# Redesigning a nanobody against UPF0235 protein CMO62_04275

The target was UPF0235 protein CMO62_04275, from Verrucomicrobiota.

Target sequence: MPKYVQETDQGVILAIRVQPRASRNEIIADLGDEQLKVRIAAPPTDSAANKALTKFIAKSLDVPPRSVSLIRGDKNRSKVLLIANTDAASVLAKIHK

Starting nanobody, numbered sequentially along the chain: QVQLVESGGGMVQPGGSLRLSCAASGFPFSDYAASWVRRAPGKGPEWVSTIVQDGSDTSYADSVKGRFTISRDNAKNTLYLQMNSLKPEDTALYYCATIGVVGFIIDEHWGQGTQVTVSS

Folding the sequences together gives this model.
């Protein structure tokens, strides 16, 4: 289990490091990392980057966008998402496809 | 002592409304995201809704979207769920839950639940 994925009774926690102003949205998964690296092609504003991140993660994991909550790091490139109604195995399968 | 205490459940006819409350104590409630989770008879837990720490973002399961509204009052350490247009399938034990990141540790708290019964 990579350190950036944790299963809880309320859903899956993802610890993420965001790189804004990318040429495209991209997940860069390395099993040894403490944070999942995510490149975002959004402007560098906190609001735009956060919206782009949650939308991209929801699409990547094939979960409803409404099940993804940003629970830490609103103004920080190190972010924590809670993804409701899923499990760690499902999340890992989508990240490391 | 950490406590989450739900209230406001009861019996209501289809189409009715209820407002659930969850009183939090013994931990810094405003540092935690909060959720409602329900358990219908004979079924496992079903996530209903989540609200982030400052209330600026909310999320809902498809089954309740447009009918239920989650809110919080951090000054009163209280979480709410306004339930409108209730249906028999909303019958369940409704739990208040919180989750936060404290250092490197995921910290979860759960209430004991309040019963909602929607029946003619």
């Amino acid at each position: 289990m990579p350190k950036y994925v944790q299963e809880t009774d309320q859903g899956v926690i993802l610890a993420i490091r965001v790189q804004p102003r990318a040429s495209r949205n991209e997940i860069i998964a390395d099993l040894g990392d403490e944070q999942l690296k995510v490149r975002i092609a959004a402007p560098p504003t906190d609001s735009a980057a956060n919206k782009a991140l949650t939308k991209f993660i929801a699409k990547s994991l094939d979960v409803p966008p409404r099940s993804v909550s940003l629970i830490r790091g609103d103004k920080n490139r190190s972010k924590v998402l809670l993804i409701a109604n899923t499990d760690a195995a499902s999340v890992l399968a989508k990240i490391h496809k | 002592q950490v406590q989450l205490v739900e209230s406001g459940g009861g019996m209501v006819q289809p189409g009715g409304s209820l407002r659930l409350s969850c009183a939090a104590s013994g931990f810094p409630f405003s540092d935690y995201a909060a959720s409602w989770v329900r358990r219908a008879p004979g079924k496992g837990p079903e996530w209903v809704s989540t609200i982030v720490q400052d209330g600026s973002d909310t999320s809902y399961a498809d089954s309740v979207k447009g009918r239920f509204t989650i809110s919080r009052d951090n000054a009163k350490n209280t979480l709410y769920l306004q339930m409108n247009s209730l249906k028999p399938e909303d019958t369940a034990l409704y739990y208040c839950a919180t989750i936060g990141v404290v250092g490197f540790i995921i910290d979860e708290h759960w209430g004991q639940g309040t019963q909602v019964t929607v029946s003619s």

Every structure and outcome described here came from computational prediction, and none was measured in a lab.

1. The first candidate had tryptophan in place of Val101 and serine in place of Glu108, both in the nanobody's CDR3 loop, and predicted binding was far weaker. Val101 had rested against the target's Arg72 and Val80, while Glu108 had touched target Thr8 and hydrogen-bonded to Asp9 and Gln10. The candidate could not be placed reliably on the target, and neither substitution could be singled out. The starting design remained the baseline.

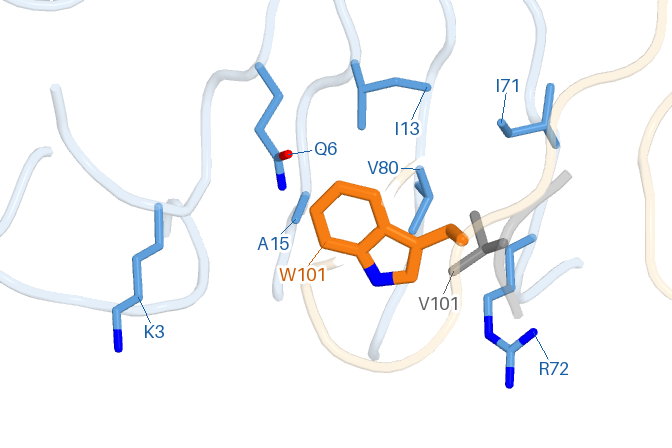
Tryptophan in place of Val101, with the old side chain gray, the new one orange, and target residues including Ile13, Arg72 and Val80 blue. In every panel, a dashed line is a polar contact in that particular model; the text counts only contacts that most of the models share.

2. With aspartate in place of Ser59 in CDR2 and phenylalanine in place of Ile106 in CDR3, the nanobody was expected to be a much weaker binder. Ser59 had hydrogen-bonded to the target's Ser69 and Arg66 backbone, and Ile106 had leaned on target Ile13. The added charge or the bulky ring may have fitted poorly, but no dependable binding pose emerged to show which.

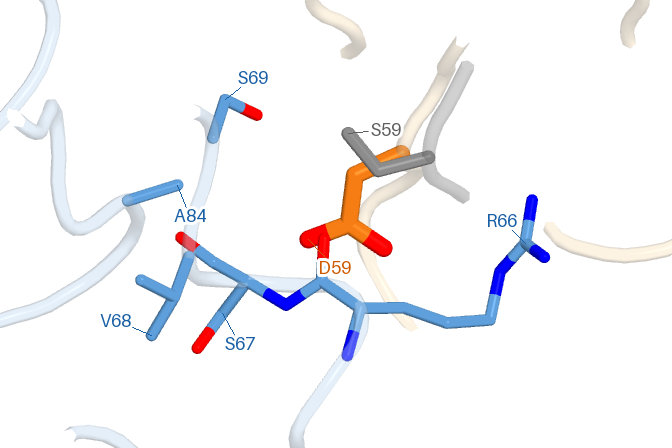
Aspartate in place of Ser59, near target Arg66, Ser67 and Ser69.

3. Tyrosine in place of Gln53 in CDR2, together with serine in place of Glu108, weakened predicted binding. Gln53 had touched target Ile71 and hydrogen-bonded to its backbone, whereas tyrosine lay against target Asp74. The short serine only grazed the target's Asp9 and Gln10, losing glutamate's hydrogen bonds. Elsewhere, the nanobody's Trp110 gained a hydrogen bond to target Asp9, and its Asp54 came close to the similarly charged target Asp74.

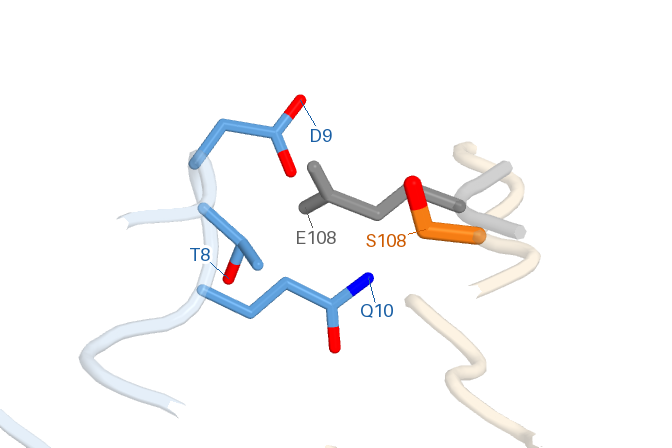
Serine in place of Glu108, beside target Thr8, Asp9 and Gln10.

4. Histidine in place of Ile99 in CDR3 made predicted binding far weaker. Isoleucine had nestled among the target's loop residues Thr8 and Gln10 and its strand residues Ile13 and Leu82. A flat, polar ring probably suited this partly greasy site less well than a branched hydrocarbon, although the new complex was too uncertain to interpret.

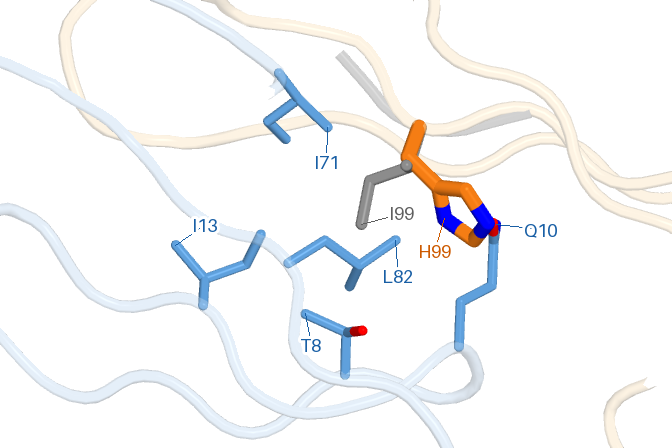
Histidine in place of Ile99, overlaid on the baseline pose with target Thr8, Gln10, Ile13 and Leu82.

5. A candidate with tyrosine in place of Val52 in CDR2 was expected to be a weaker binder. Valine had hardly reached the target's Ser69 and Leu70. Tyrosine spread over target Leu70, Ile71, Arg72 and Asp74 and hydrogen-bonded to the backbone of Gly73 and Asp74. Among other shifts, however, the nanobody's Ser59 lost its hydrogen bond to target Arg66, and its Ile99 traded target Leu82 for Ile71. Making room for the ring may have cost more than its new contacts returned.

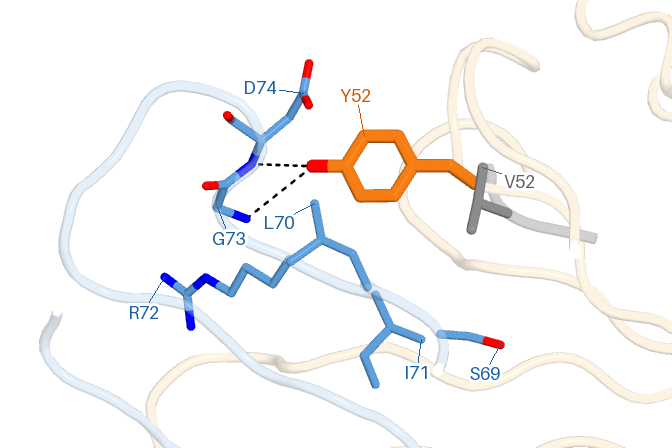
Tyrosine in place of Val52, alongside the target stretch from Ser69 to Asp74.

6. With proline in place of Gln53 in CDR2 and histidine in place of Phe104 in CDR3, predicted binding was stronger. Proline kept the contact with target Ile71 but gave up the hydrogen bond to its backbone. Position 104 had no consistent contact with the target before or after, so the contacts did not explain the gain. Proline's rigid ring may have steadied CDR2, but neither substitution was tested alone. Both were carried into the new baseline.

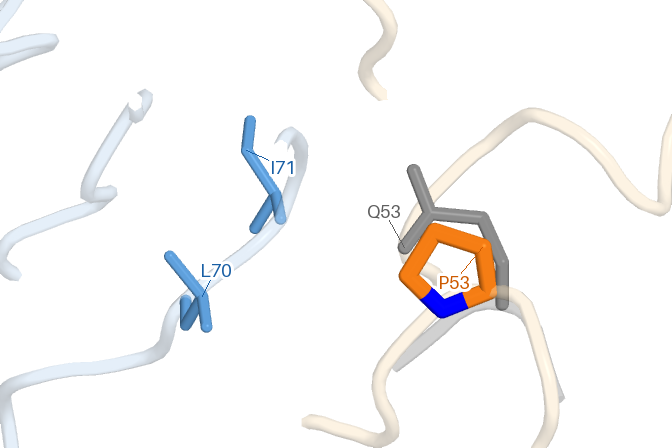
Proline in place of Gln53, next to target Leu70 and Ile71.

7. Leucine in place of Ile99 and isoleucine in place of Glu108 left predicted binding far weaker than the baseline's. Ile99 had fitted against the target's Thr8, Gln10, Ile13 and Leu82, and Glu108 had hydrogen-bonded to target Gln10 and the Asp9 backbone. An isoleucine side chain cannot make such bonds, which may have contributed, but there was no trustworthy pose to examine.

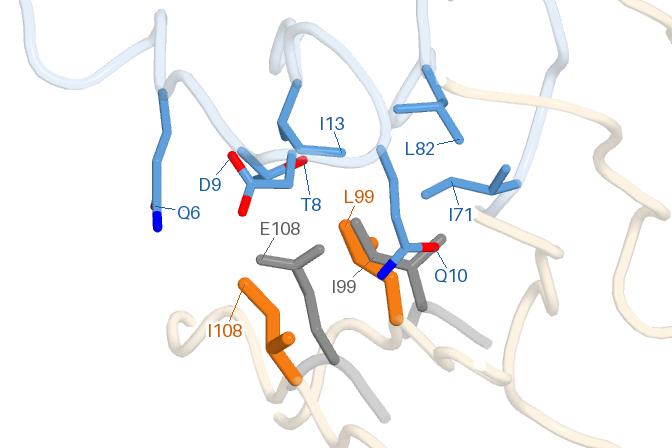
Leucine in place of Ile99 and isoleucine in place of Glu108, with target Thr8, Asp9, Gln10, Ile13 and Leu82.

8. The next candidate combined glutamine in place of Pro53 with leucine in place of Ile99, and it was expected to be a weaker binder. Glutamine recovered its hydrogen bond to the backbone of target Ile71. Leucine still met the target's Thr8, Gln10 and Ile13 but no longer Leu82, perhaps because it branches at a different carbon from isoleucine. The decline could have come from that altered fit, from removing the proline, or from both.

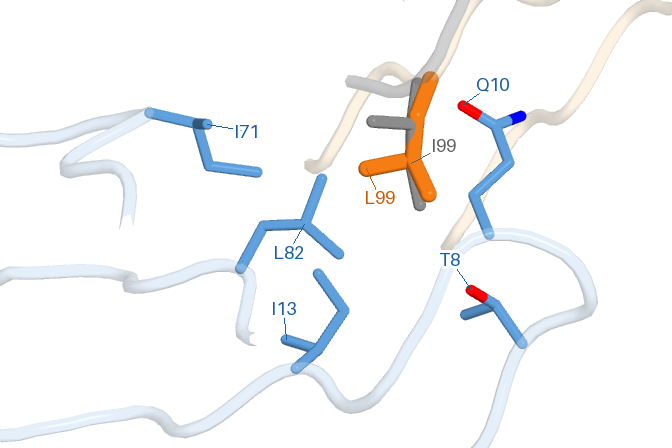
Leucine in place of Ile99, among target Thr8, Gln10, Ile13, Ile71 and Leu82.

9. Aspartate in place of Glu108 gave much weaker predicted binding. Glutamate's hydrogen bonds to the target's Asp9 backbone and Gln10 disappeared, leaving only a glancing contact with Gln10. Aspartate carries the same charge on a side chain one carbon shorter, so this comparison suggested that reach mattered here and that a negative charge alone was not enough.

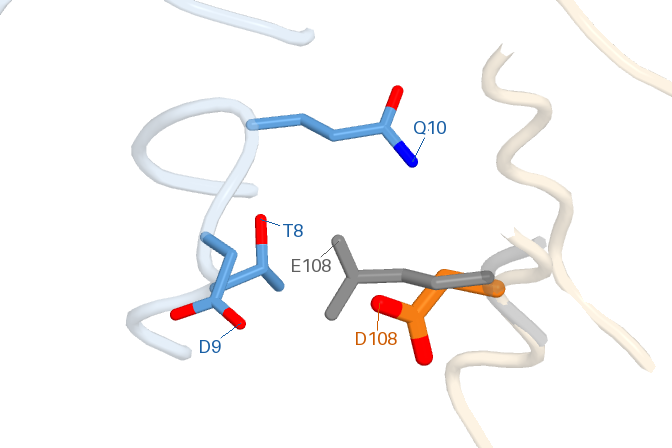
Aspartate in place of Glu108, near target Thr8, Asp9 and Gln10.

10. Serine in place of Thr98 and aspartate in place of Val101, both in CDR3, made predicted binding weaker. Position 98 kept its hydrogen bond to target Gln10, which ran through the nanobody's backbone. Aspartate formed a salt bridge with target Arg72 but lost valine's contact with target Val80. The new charge pair may have been a poor exchange for nonpolar packing, though the serine could also have played a part.

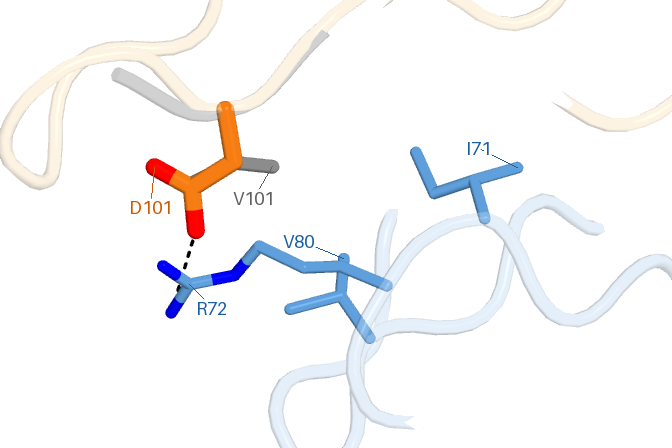
Aspartate in place of Val101, with target Ile71, Arg72 and Val80.

11. Carrying alanine in place of Gly103 and leucine in place of Ile106 in CDR3, the nanobody was expected to be a weaker binder. Glycine had brushed target Arg72, while alanine made no lasting contact. Leucine touched the target's Gln6 and Ile13, just as isoleucine had. Nearby, the nanobody's Ile99 lost target Leu82 and its Glu108 lost the hydrogen bond to the target's Asp9 backbone, suggesting that one or both substitutions had shifted the loop.

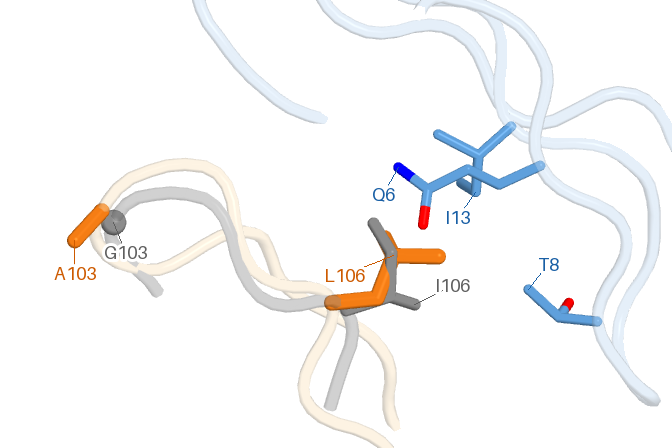
Leucine in place of Ile106 and alanine in place of Gly103, with target Gln6, Thr8 and Ile13.

12. Isoleucine in place of Ala33 in CDR1 weakened predicted binding. Alanine had sat against target Ile71, and the larger side chain also reached target Ser69 and Leu82. The nanobody's Glu108 gained some packing too, but its Trp47, Pro53 and Ile99 lost their respective contacts with target Ala84, Ile71 and Leu82. The extra bulk seemed to displace neighbours that were already well seated.

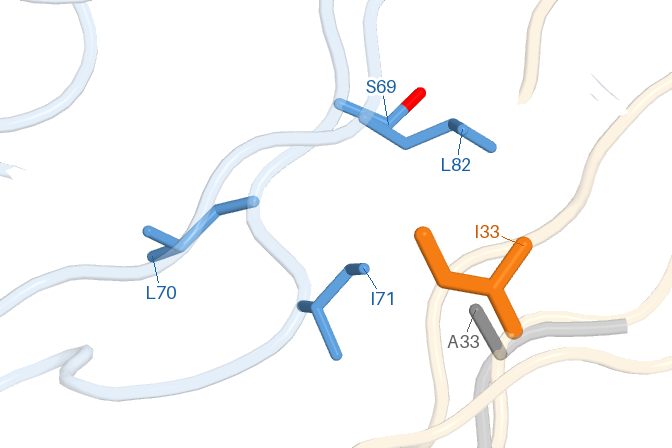
Isoleucine in place of Ala33, beside target Ser69, Leu70, Ile71 and Leu82.

13. With threonine in place of Glu108 and serine in place of His109 at the end of CDR3, predicted binding was far weaker. Threonine only skimmed the target's Asp9 and Gln10, where glutamate had made hydrogen bonds. Position 109 had marginal contact with target Gln10 in both versions. The lost bonds were the likelier cause, although the two substitutions were not separated.

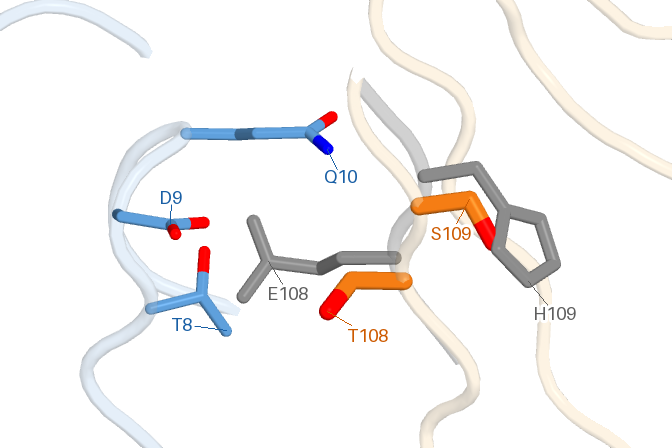
Threonine in place of Glu108 and serine in place of His109, near target Thr8, Asp9 and Gln10.

14. Histidine in place of Glu108 produced a candidate expected to be a much weaker binder. Although histidine can form hydrogen bonds, it made only faint contact with the target's Asp9 and Gln10. A new hydrogen bond from the nanobody's Trp110 to target Asp9 did not make up the difference. Glutamate's flexible length apparently placed its polar tip where the ring could not follow.

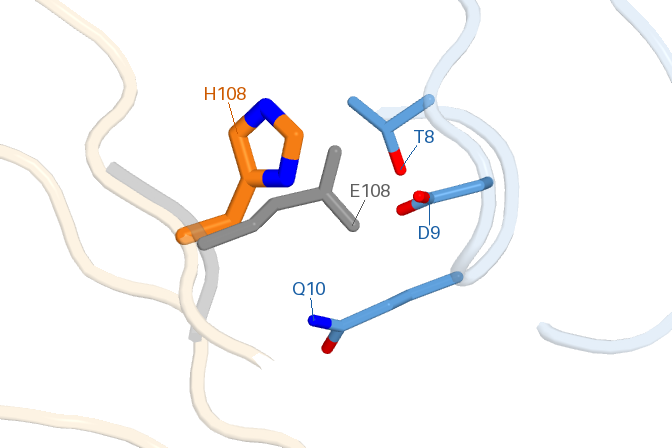
Histidine in place of Glu108, alongside target Thr8, Asp9 and Gln10.

15. Asparagine in place of Val101, paired with alanine in place of Gly103, made predicted binding far weaker. Valine had lain against the target's Arg72 and Val80. Asparagine kept the Val80 contact and hydrogen-bonded to that arginine through both backbone and side chain, while alanine lost glycine's slight touch on it. A polar residue at 101 or reduced backbone freedom at 103 may have hurt, but the contacts did not explain so large a drop.

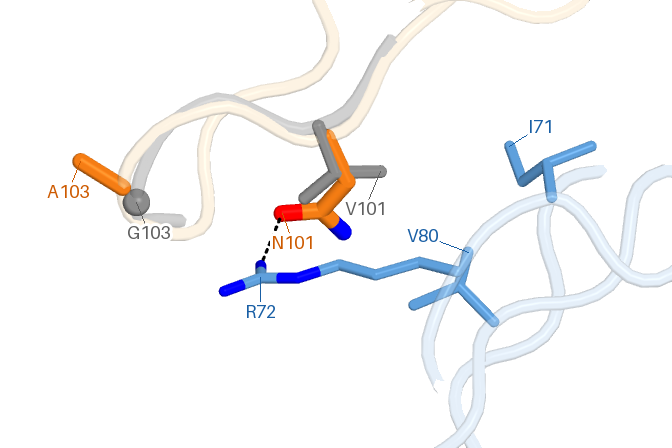
Asparagine in place of Val101 and alanine in place of Gly103, with target Ile71, Arg72 and Val80.

16. With asparagine in place of Ile99, the nanobody was expected to be a far weaker binder. Isoleucine had spanned the target's Thr8, Gln10, Ile13 and Leu82, whereas the asparagine version yielded no convincing complex. Together with the earlier histidine at this position, the result pointed to a need for a hydrophobic side chain.

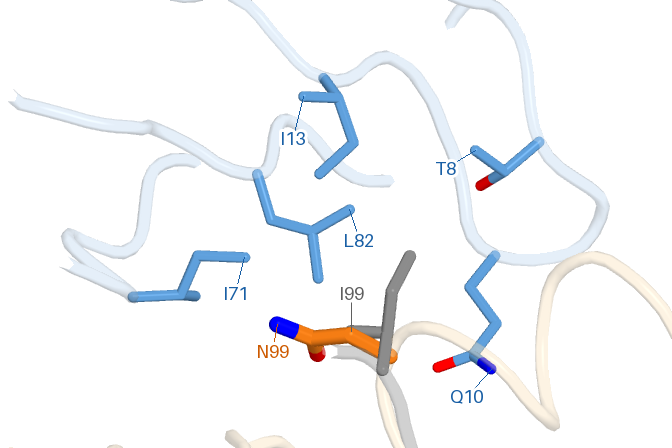
Asparagine in place of Ile99, overlaid on the baseline pose with target Thr8, Gln10, Ile13 and Leu82.

17. Valine in place of Ile106 made predicted binding stronger. Valine retained isoleucine's contacts with the target's Gln6 and Ile13, and the nanobody's Val101 now reached target Ile13 as well. Trimming one carbon while keeping the branch near the backbone may have let CDR3 settle more snugly against the target strand. This candidate became the baseline.

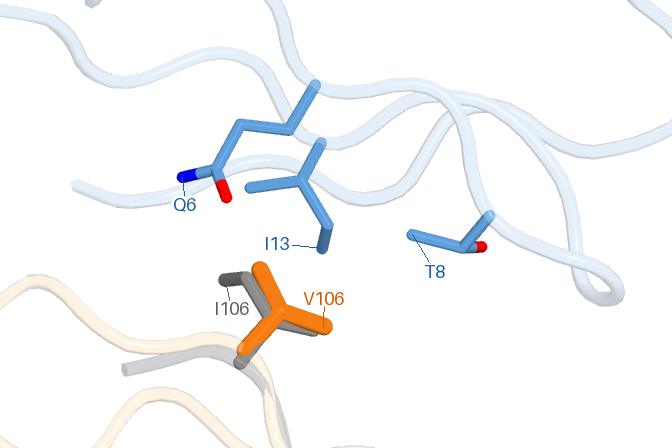
Valine in place of Ile106, next to target Gln6, Thr8 and Ile13.

18. Tyrosine in place of Val52 was tried on this baseline, and predicted binding was again weaker. Where valine had scarcely met the target, tyrosine once more covered target Leu70, Ile71, Arg72 and Asp74 and bonded to the backbone of Gly73 and Asp74. The nanobody's Pro53 lost target Ile71, its Trp47 exchanged target Asn85 for Arg66, and its Ser59 switched its hydrogen bond from the target's Arg66 backbone to Ser69. As before, the ring appeared to disturb the surrounding fit.

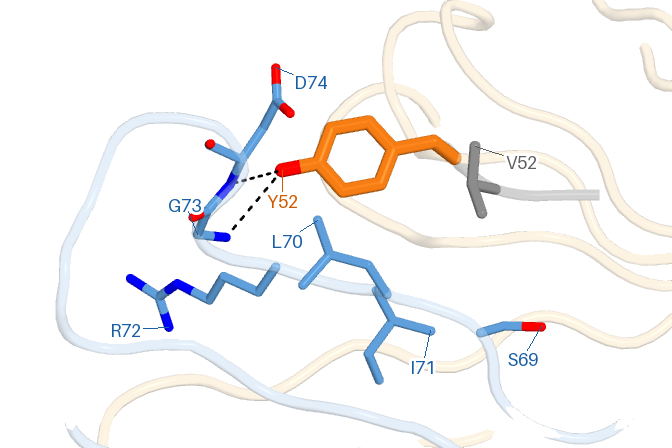
Tyrosine in place of Val52, with target residues Ser69 through Asp74.

The best design was candidate 17, with proline in place of Gln53, histidine in place of Phe104 and valine in place of Ile106. Its interface was modelled with confidence, and its predicted binding was far stronger than that of the starting nanobody.

Final sequence: QVQLVESGGGMVQPGGSLRLSCAASGFPFSDYAASWVRRAPGKGPEWVSTIVPDGSDTSYADSVKGRFTISRDNAKNTLYLQMNSLKPEDTALYYCATIGVVGHIVDEHWGQGTQVTVSS

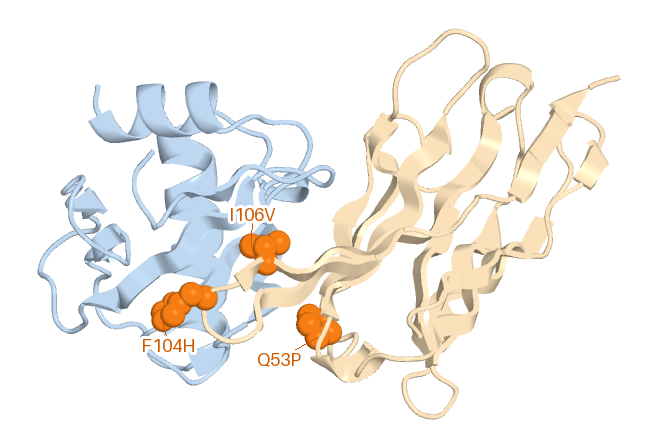
The whole final complex, with the target pale blue, the nanobody pale orange and the side chains that differ from the start as orange spheres.

For this target, the predictions favored compact, branched hydrophobic side chains in CDR3: Ile99 against the target's Thr8, Gln10, Ile13 and Leu82, Val101 against target Ile13 and Val80, and Val106 against target Gln6 and Ile13. They also favored glutamate at 108, long enough to hydrogen-bond to the target's Asp9 backbone and Gln10 despite the nearby like charge. The nanobody's backbone supplied further hydrogen bonds, from Thr98 to target Gln10 and from Val101 and Gly103 to target Arg72.

Outside CDR3, the preferred design kept small residues at 33 and 52, with its Ala33 and Pro53 resting on target Ile71, although the proline's benefit was never separated from that of His104. Its Ser59 and Asp62 held target Arg66 through a hydrogen bond and a salt bridge. Its framework Trp47 covered target Ala84 and Asn85, and its Trp110 covered target Asp9 and Gln10.

The predictions argued against polar residues at nanobody position 99, every tested replacement of Glu108, and added bulk at 33 or 52. Candidates with polar or bulky residues at 101, alanine at 103, aspartate at 59, or leucine or phenylalanine at 106 also fared worse, though each carried a second substitution. Overall, they favored preserving the existing fit over adding contacts at its expense.